An arginine on a strand, with acidic neighbors and a greasy patch within reach, gives this site its character. It belongs to a DUF5830 family protein from Halomarina, and a binder here must satisfy both its charge and the nonpolar surface beside it.

Target sequence: MSDETVELGVQLLERLEHEELSLAEVVDRLETITSDPTTTRTILDTAEKRGIVDREDGIIRPTGGRFLRFQSEVVEKKGDFTCRRCGASISTGYFMRLQAGEHGPFGSSCIRKVTGRES

The binder is a 71-residue minibinder.

Starting binder sequence: NSLSREEIREISEEMLKFYEKILPKSWVEELSEMRKKLETLEQLKAFVKSNVPSGSGFRRKIREKIKKLLQ

Here is the predicted structure of the unmutated complex.
Amino acid sequence: MSDETVELGVQLLERLEHEELSLAEVVDRLETITSDPTTTRTILDTAEKRGIVDREDGIIRPTGGRFLRFQSEVVEKKGDFTCRRCGASISTGYFMRLQAGEHGPFGSSCIRKVTGRES
Amino acid sequence: NSLSREEIREISEEMLKFYEKILPKSWVEELSEMRKKLETLEQLKAFVKSNVPSGSGFRRKIREKIKKLLQ
């Protein structure tokens, strides 16, 4: 477990636009960053302690409010990628430019779904 | 409804054991309280849908276990 991976996960959660998420939806988003259980627990614990997510009655509410600016904080790259959300082969990868590093690649629809910009 | 309360609790207990590895303790405690309220197959299915990641092999394992118990 690295502090960089934990910060990347916390920063992903800080950028989410959803009004609310189920636990399954939160864990699904963190699985685009890490499959390590200890890292996942540390990300969630840190995010809750920093007040960027709240949990009530099984509902998780992102409260960070620092939505990504897709024109400046999402980077498009050409290549041969596998989408971190769905596993599809893609020729254009979209990356979130977070303070802790770039997170991706995603397909164009998947990055919007992960962040809550679109359904 | 074709699952007993004991069968529902067995499946939800497997979910808790899975989550004890990846969630903060207070989140696991909240799930534990929510599972105590499960009484029907429909409630269990909704609980799984809301609380087990869709892309994980664990959700498939849970669904397969439900299917076997219903036979």
């Amino acid at each position: 477990m690295s502090d960089e991976t934990v910060e990347l996960g916390v920063q992903l959660l800080e950028r989410l636009e959803h009004e609310e998420l189920s636990l399954a939806e939160v864990v699904d988003r963190l699985e685009t960053i890490t499959s390590d259980p200890t890292t996942t627990r540390t990300i969630l614990d840190t995010a809750e302690k920093r007040g960027i997510v709240d949990r009530e009655d099984g509902i998780i509410r992102p409260t960070g409010g620092r939505f990504l600016r897709f024109q400046s904080e999402v980077v498009e790259k050409k290549g041969d990628f596998t989408c971190r959300r769905c596993g599809a082969s893609i020729s254009t990868g979209y990356f979130m430019r977070l303070q802790a590093g770039e997170h991706g690649p995603f397909g164009s629809s998947c990055i919007r779904k992960v962040t809550g910009r679109e359904s | 409804n074709s699952l007993s309360r004991e069968e529902i609790r067995e499946i939800s207990e497997e979910m808790l054991k899975f989550y004890e590895k990846i969630l903060p303790k207070s989140w696991v405690e909240e799930l534990s309280e929510m599972r105590k309220k499960l009484e029907t197959l429909e409630q269990l299915k909704a609980f799984v849908k809301s609380n087990v990641p869709s892309g994980s092999g664990f959700r498939r394992k849970i669904r397969e276990k439900i299917k076997k118990l219903l036979q």

Every structure here is computed, and every change in binding is a prediction, not a measurement.

The arginine is the target's R55. In the starting complex the binder's E30, on its second helix, forms a salt bridge with it and hydrogen-bonds to the backbone of the target's D57 and G58. One helical turn earlier, the binder's W27 packs on the target's L23, L44, E48, R55 and I60 and hydrogen-bonds to E48. The first helix brings I22 against the target's P37 and T40, and the loop after it places L23 on the target's own L23 and P24 on L44 and D45. Farther along, the loop residue P53 rests on the target's V27.

**Variant 1: P24->L/E30->D**

The P24->L/E30->D variant of the binder is predicted to engage the target far less strongly than the starting design does. P24 packs on the target's L44 and D45, while E30 pairs with R55. In the variant, neither new side chain has a reliably predicted place. Aspartate keeps the negative charge but is shorter, so it may not reach as well. The pair can't be separated, and the starting design stays the best so far.

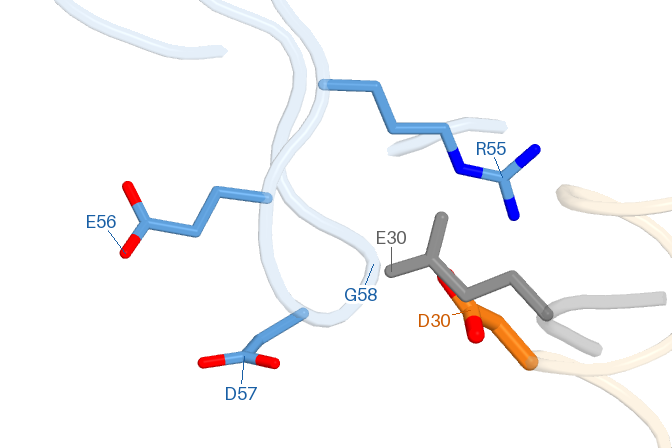
Close-up of E30->D beside the target's R55, E56, D57 and G58, with the old side chain gray, the new one orange and the target's residues blue. Here and below, any dashes link polar atoms that lie close in one sampled model; the text goes by what most predictions agree on, which may be fewer bonds.

**Variant 2: L23->R/P53->A**

If L23->R/P53->A is introduced, the predicted verdict for binding is a large impairment. The binder's L23 sits on the target's L23, leucine against leucine, and P53 covers V27. The model no longer docks the variant with confidence. A likely reason is that arginine brings a positive charge to a nonpolar contact; the share owed to P53->A is unknown. The starting design is kept.

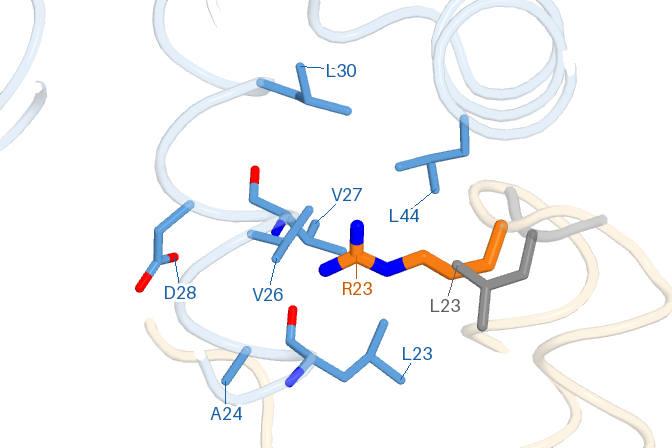
L23->R laid onto the earlier design's pose, near the target's L23, A24, V27 and L44.

**Variant 3: I22->L/W27->R**

Assessed with I22->L/W27->R, the binder is predicted to underperform the best design so far by a wide margin. I22 packs on the target's P37 and T40, and its backbone hydrogen-bonds with that of R41. W27 covers the broadest patch of the interface. With both replaced, the predicted pose becomes unreliable. Arginine gives up the aromatic surface that meets the target's L23, L44 and I60, which may matter most, though I22->L is untested alone. Nothing is carried forward.

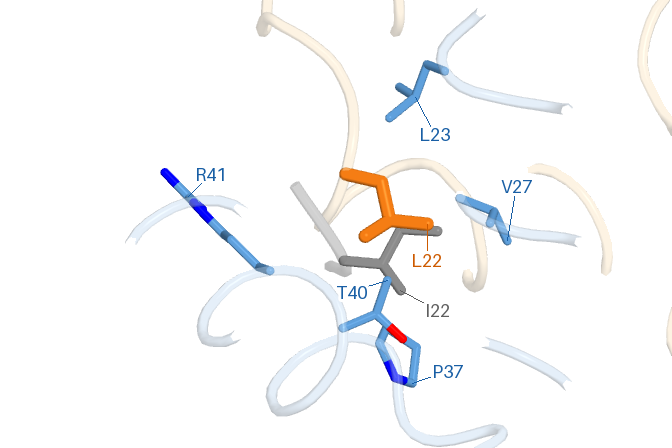
Close-up of I22->L by the target's P37, T40 and R41.

**Variant 4: K21->H/P24->R**

All told, the K21->H/P24->R variant is predicted to bind the target much more weakly. K21 touches the target through its backbone, which hydrogen-bonds to R41, so its side chain is not the obvious concern. P24 packs on L44 and D45, and arginine puts a charged, flexible chain where a compact nonpolar ring was. That may be the trouble, but no dependable pose remains to show it. The starting design still leads.

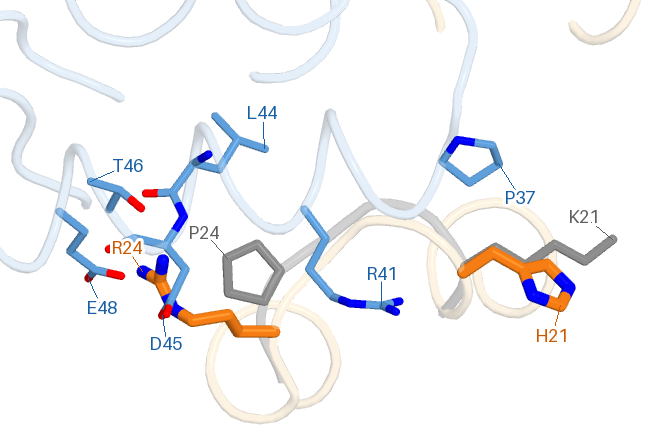
P24->R and K21->H laid onto the earlier design's pose, near the target's R41, L44, D45 and E48.

**Variant 5: P24->F/S26->Y**

With P24->F/S26->Y on the binder, predicted binding is far down from the best design so far. P24 lies on the target's L44 and D45; S26, at the start of the second helix, only grazes E48. Both substitutions add a large aromatic ring, and the site may lack room for them. The model finds no trustworthy arrangement, so the starting design remains in place.

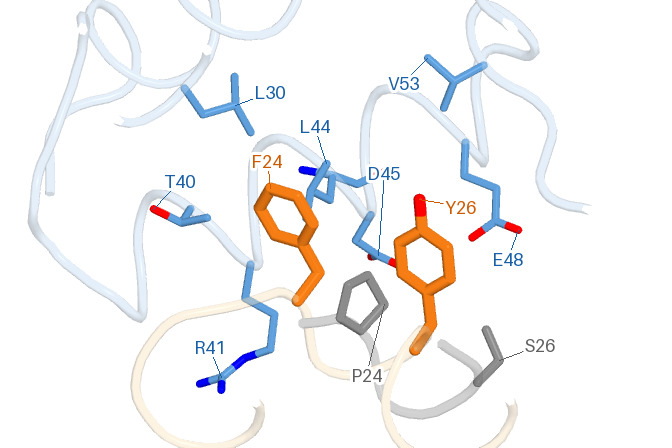
P24->F and S26->Y laid onto the earlier design's pose, near the target's R41, L44, D45 and E48.

**Variant 6: L23->M/P24->L**

The L23->M/P24->L variant of the binder is predicted to engage the target far less strongly than the best design so far. Both new side chains are nonpolar, like those they replace against the target's L23, L44 and D45, yet confidence in the docked pose is lost. The contacts alone don't explain so large a drop. One possibility is that the loop needs proline's rigidity. The starting design is retained.

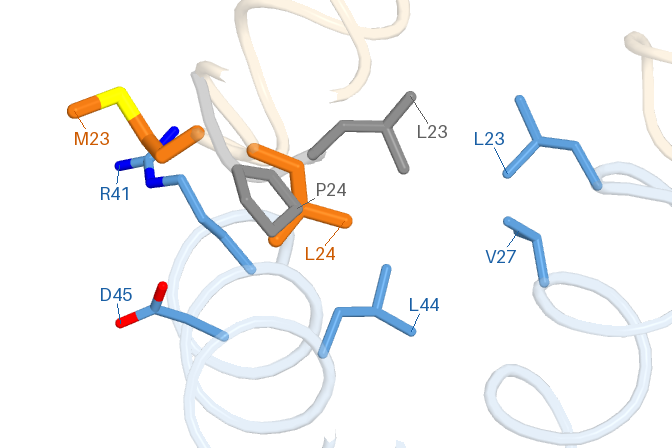
P24->L and L23->M laid onto the earlier design's pose, near the target's L23, R41, L44 and D45.

**Variant 7: I22->Y/P53->S**

If I22->Y/P53->S is introduced, the predicted verdict for binding is a large improvement. Y22 keeps the packing on the target's P37 and T40 and the backbone hydrogen bond with R41. S53 still packs on V27 and adds a hydrogen bond to E31, while the backbone of the binder's G55 gains one to D28. Y19 loses its packing on the target's L23. The new polar contacts in the loop may help, but the two substitutions are not separated. Both Y22 and S53 carry forward in the new best design.

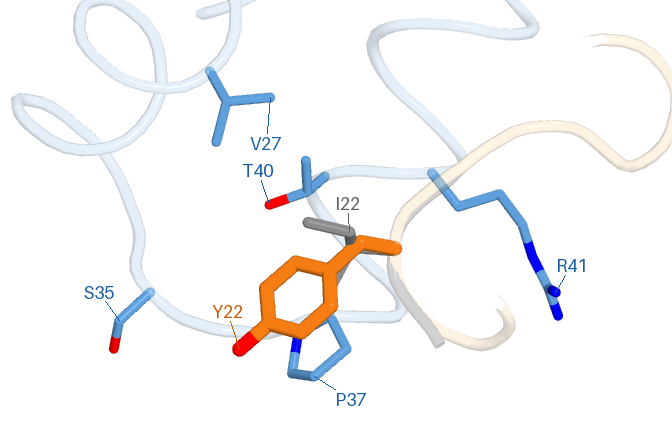
Close-up of I22->Y by the target's S35, P37, T40 and R41.

**Variant 8: L23->E/W27->Y**

Assessed with L23->E/W27->Y, the binder is predicted to fall far short of the best design so far. L23 meets the target's L23, and W27 spans L23, L44, E48, R55 and I60. After the change, neither position has a well-defined contact. Glutamate places a charge against leucine, a plausible cause, while tyrosine is aromatic but smaller than tryptophan. The best design is unchanged.

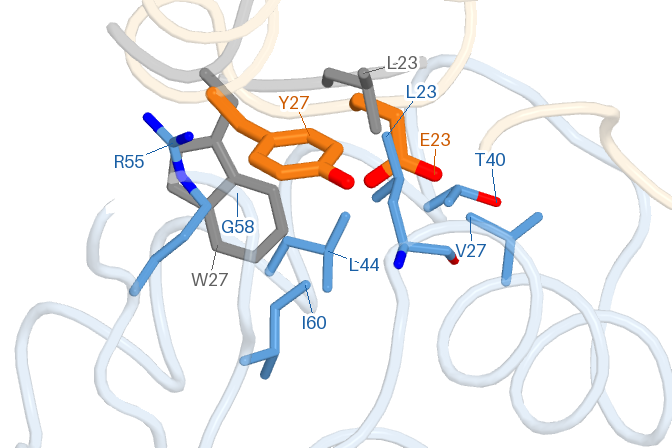
W27->Y and L23->E laid onto the earlier design's pose, near the target's L23, L44, R55 and I60.

**Variant 9: E30->K/V52->A**

All told, the E30->K/V52->A variant is predicted to bind the target much more weakly. E30 holds R55 by a salt bridge and hydrogen-bonds to the backbone of D57 and G58. K30 makes only slight contact with R55 and D57, and those bonds are gone. Lysine has the same charge as R55, so attraction probably turns to repulsion. V52 grazes A24 before and after its change, which makes it a less likely culprit. New contacts from the binder's L23 and P24 to R41 do not make up the loss, and E30 and V52 stay.

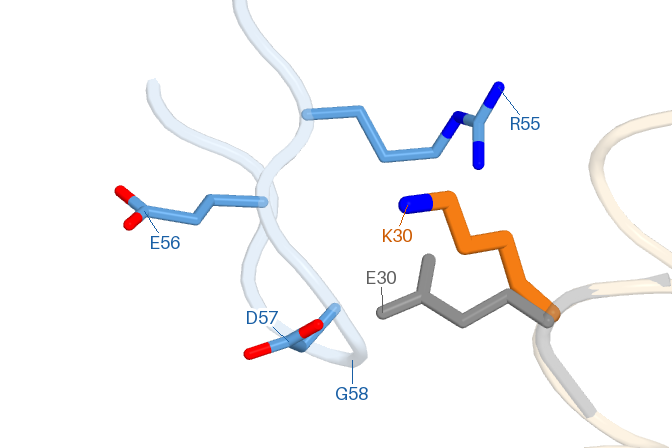
Close-up of E30->K beside the target's R55, E56, D57 and G58.

**Variant 10: F18->Y/S53->F**

With F18->Y/S53->F on the binder, predicted binding is far up from the best design so far. Position 18 has no steady contact with the target in either form. S53 packs on V27 and hydrogen-bonds to E31; F53 gives up that bond but packs on L23, A24 and V27. The wider nonpolar contact probably helps. Nearby, the backbone hydrogen bond of G55 moves from D28 to E31, S54 loses its bond to D28, and the binder's R59 gains a salt bridge with D28. Y18 and F53 join Y22 in the new best design, though the role of Y18 is unresolved.

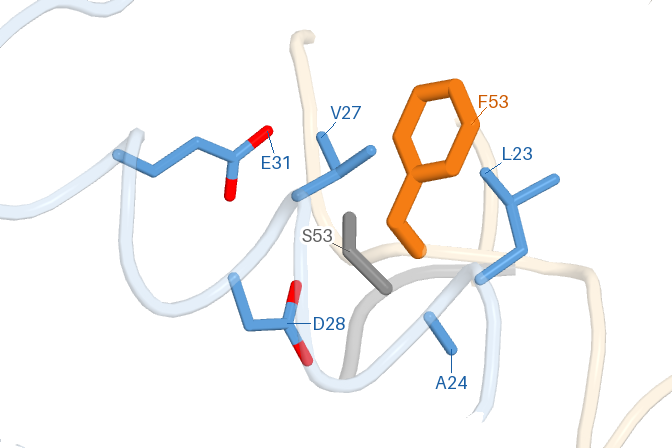
Close-up of S53->F over the target's L23, A24, V27, D28 and E31.

**Variant 11: S26->E/N51->I**

The S26->E/N51->I variant of the binder is predicted to engage the target far less strongly than the best design so far. Both original residues touch the target only lightly, S26 at E48 and R55, N51 at L23 and A24. Those contacts don't account for a loss of this size or for the unreliable pose. Glutamate near E48 does risk repulsion between like charges. S26 and N51 are kept.

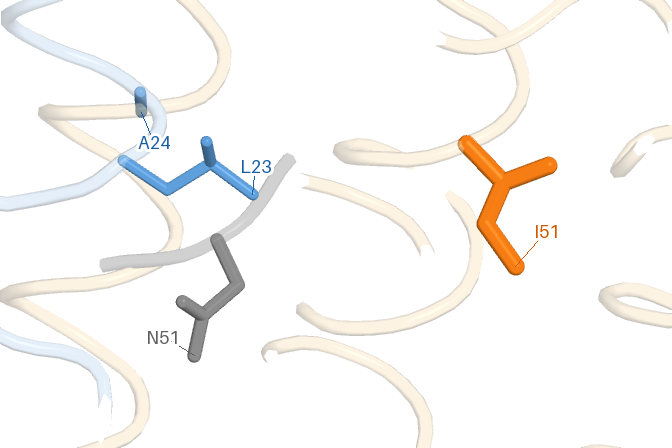
N51->I laid onto the earlier design's pose, near the target's L23 and A24.

**Variant 12: M34->I/F53->I**

If M34->I/F53->I is introduced, the predicted verdict for binding is a large impairment. M34 packs on the target's G58, and F53 on L23, A24 and V27. Isoleucine is nonpolar but smaller than phenylalanine and has no ring, so it may cover less of that patch. No convincing pose emerges, and M34->I may share the blame. The best design keeps M34 and F53.

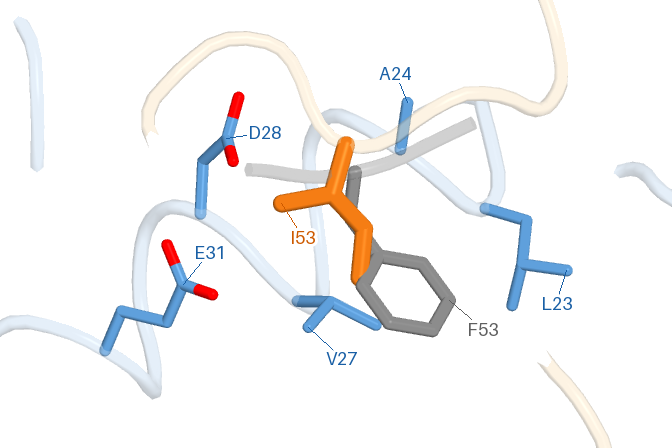
Close-up of F53->I over the target's L23, A24, V27, D28 and E31.

**Variant 13: Y22->F/E30->Q**

Assessed with Y22->F/E30->Q, the binder is predicted to underperform the best design so far by a wide margin. Y22 packs on P37 and T40, and E30 pairs with R55. Glutamine is close to glutamate in size but neutral, so it can't form the salt bridge; this is the likelier cause, since phenylalanine keeps the aromatic ring. The pose is too uncertain to settle it. Y22 and E30 remain.

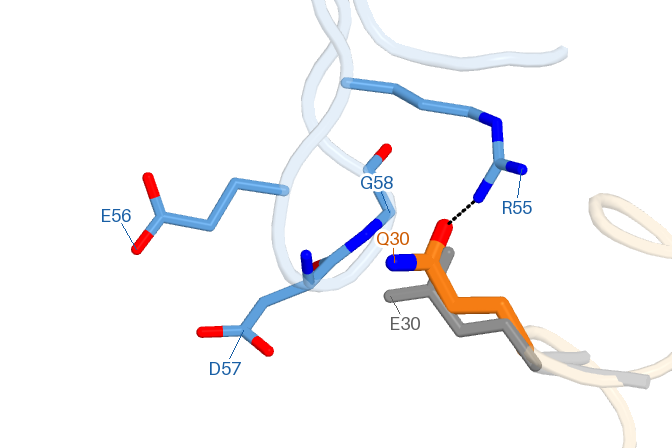
Close-up of E30->Q beside the target's R55, E56, D57 and G58.

**Variant 14: Y22->K/G55->S**

All told, the Y22->K/G55->S variant is predicted to bind the target much more weakly. Y22 lies on P37 and T40, while G55 offers its backbone to E31. Lysine replaces an aromatic ring with a flexible charged chain, which probably packs less well on proline. The effect of G55->S can't be told apart, as the model gives no firm pose. Neither substitution is adopted.

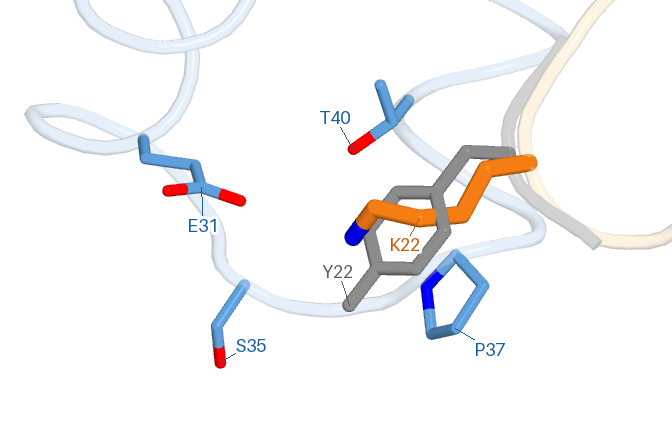
Close-up of Y22->K by the target's E31, S35, P37 and T40.

**Variant 15: L23->F/W27->F**

With L23->F/W27->F on the binder, predicted binding is far down from the best design so far. L23 packs on the target's L23; W27 covers L23, L44, R55 and I60 and hydrogen-bonds to E48. Phenylalanine is smaller than tryptophan and its side chain can't make that hydrogen bond, a likely handicap at position 27. The bulkier ring at position 23 may also contribute, and the docked arrangement is unclear. L23 and W27 stay.

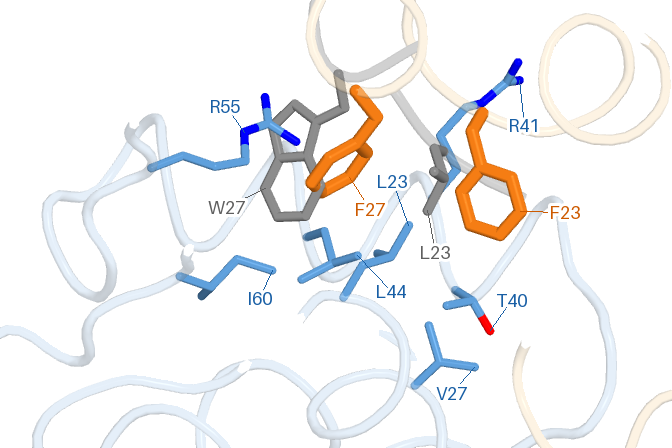
Close-up of W27->F and L23->F near the target's L23, L44, R55 and I60.

**Variant 16: Y22->G/L23->I**

The Y22->G/L23->I variant of the binder is predicted to engage the target far less strongly than the best design so far. Y22 packs on P37 and T40, and L23 on the target's L23. Glycine has no side chain to cover P37 and T40, which probably costs more than the modest change from leucine to isoleucine. Without a credible pose, that stays an inference. The best design stands.

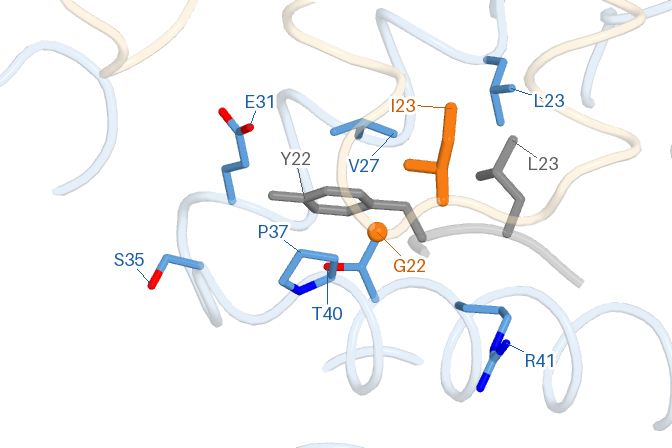
Close-up of Y22->G and L23->I near the target's L23, P37, T40 and R41.

**The final design and its lessons**

The best design overall is the F18->Y/S53->F variant, built on I22->Y. It differs from the start at three positions, Y18, Y22 and F53, and is predicted to bind far more strongly.

Final binder sequence: NSLSREEIREISEEMLKYYEKYLPKSWVEELSEMRKKLETLEQLKAFVKSNVFSGSGFRRKIREKIKKLLQ

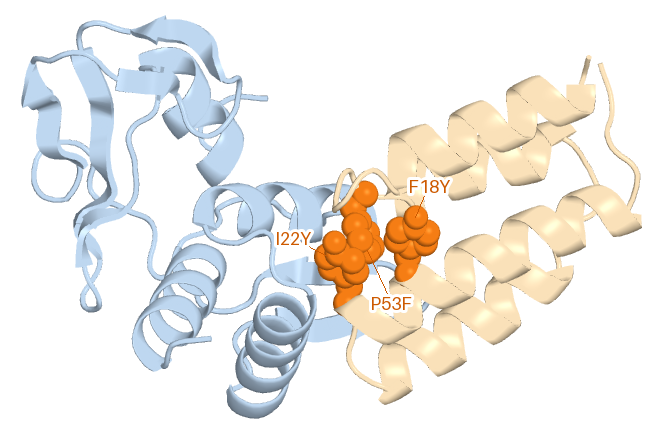
The whole final complex, with the target pale blue, the binder pale orange and the side chains that differ from the start shown as orange spheres.

The predictions favor a binder that answers R55 with a glutamate. At position 30, aspartate, lysine and glutamine all accompany large predicted losses, so both charge and length seem to matter. Beside it, position 27 favors tryptophan: arginine, tyrosine and phenylalanine all appear in weaker variants, though never alone.

At position 23, leucine suits the target's L23. Charged, aromatic and even similar nonpolar replacements all sit in failed pairs, so it is prudent to leave it alone. The same holds for P24, where leucine, arginine and phenylalanine fare badly in company. Against P37 and T40, tyrosine at position 22 is the favored choice, while lysine and glycine are poor prospects.

Position 53 is the most open to change. Serine and then phenylalanine appear in improved designs, and a broad aromatic side chain over L23, A24 and V27 looks best. Above all, the predictions advise against placing charge on the leucine patch or losing the negative charge that faces R55. Because every variant changes two residues, these remain leads to test one substitution at a time.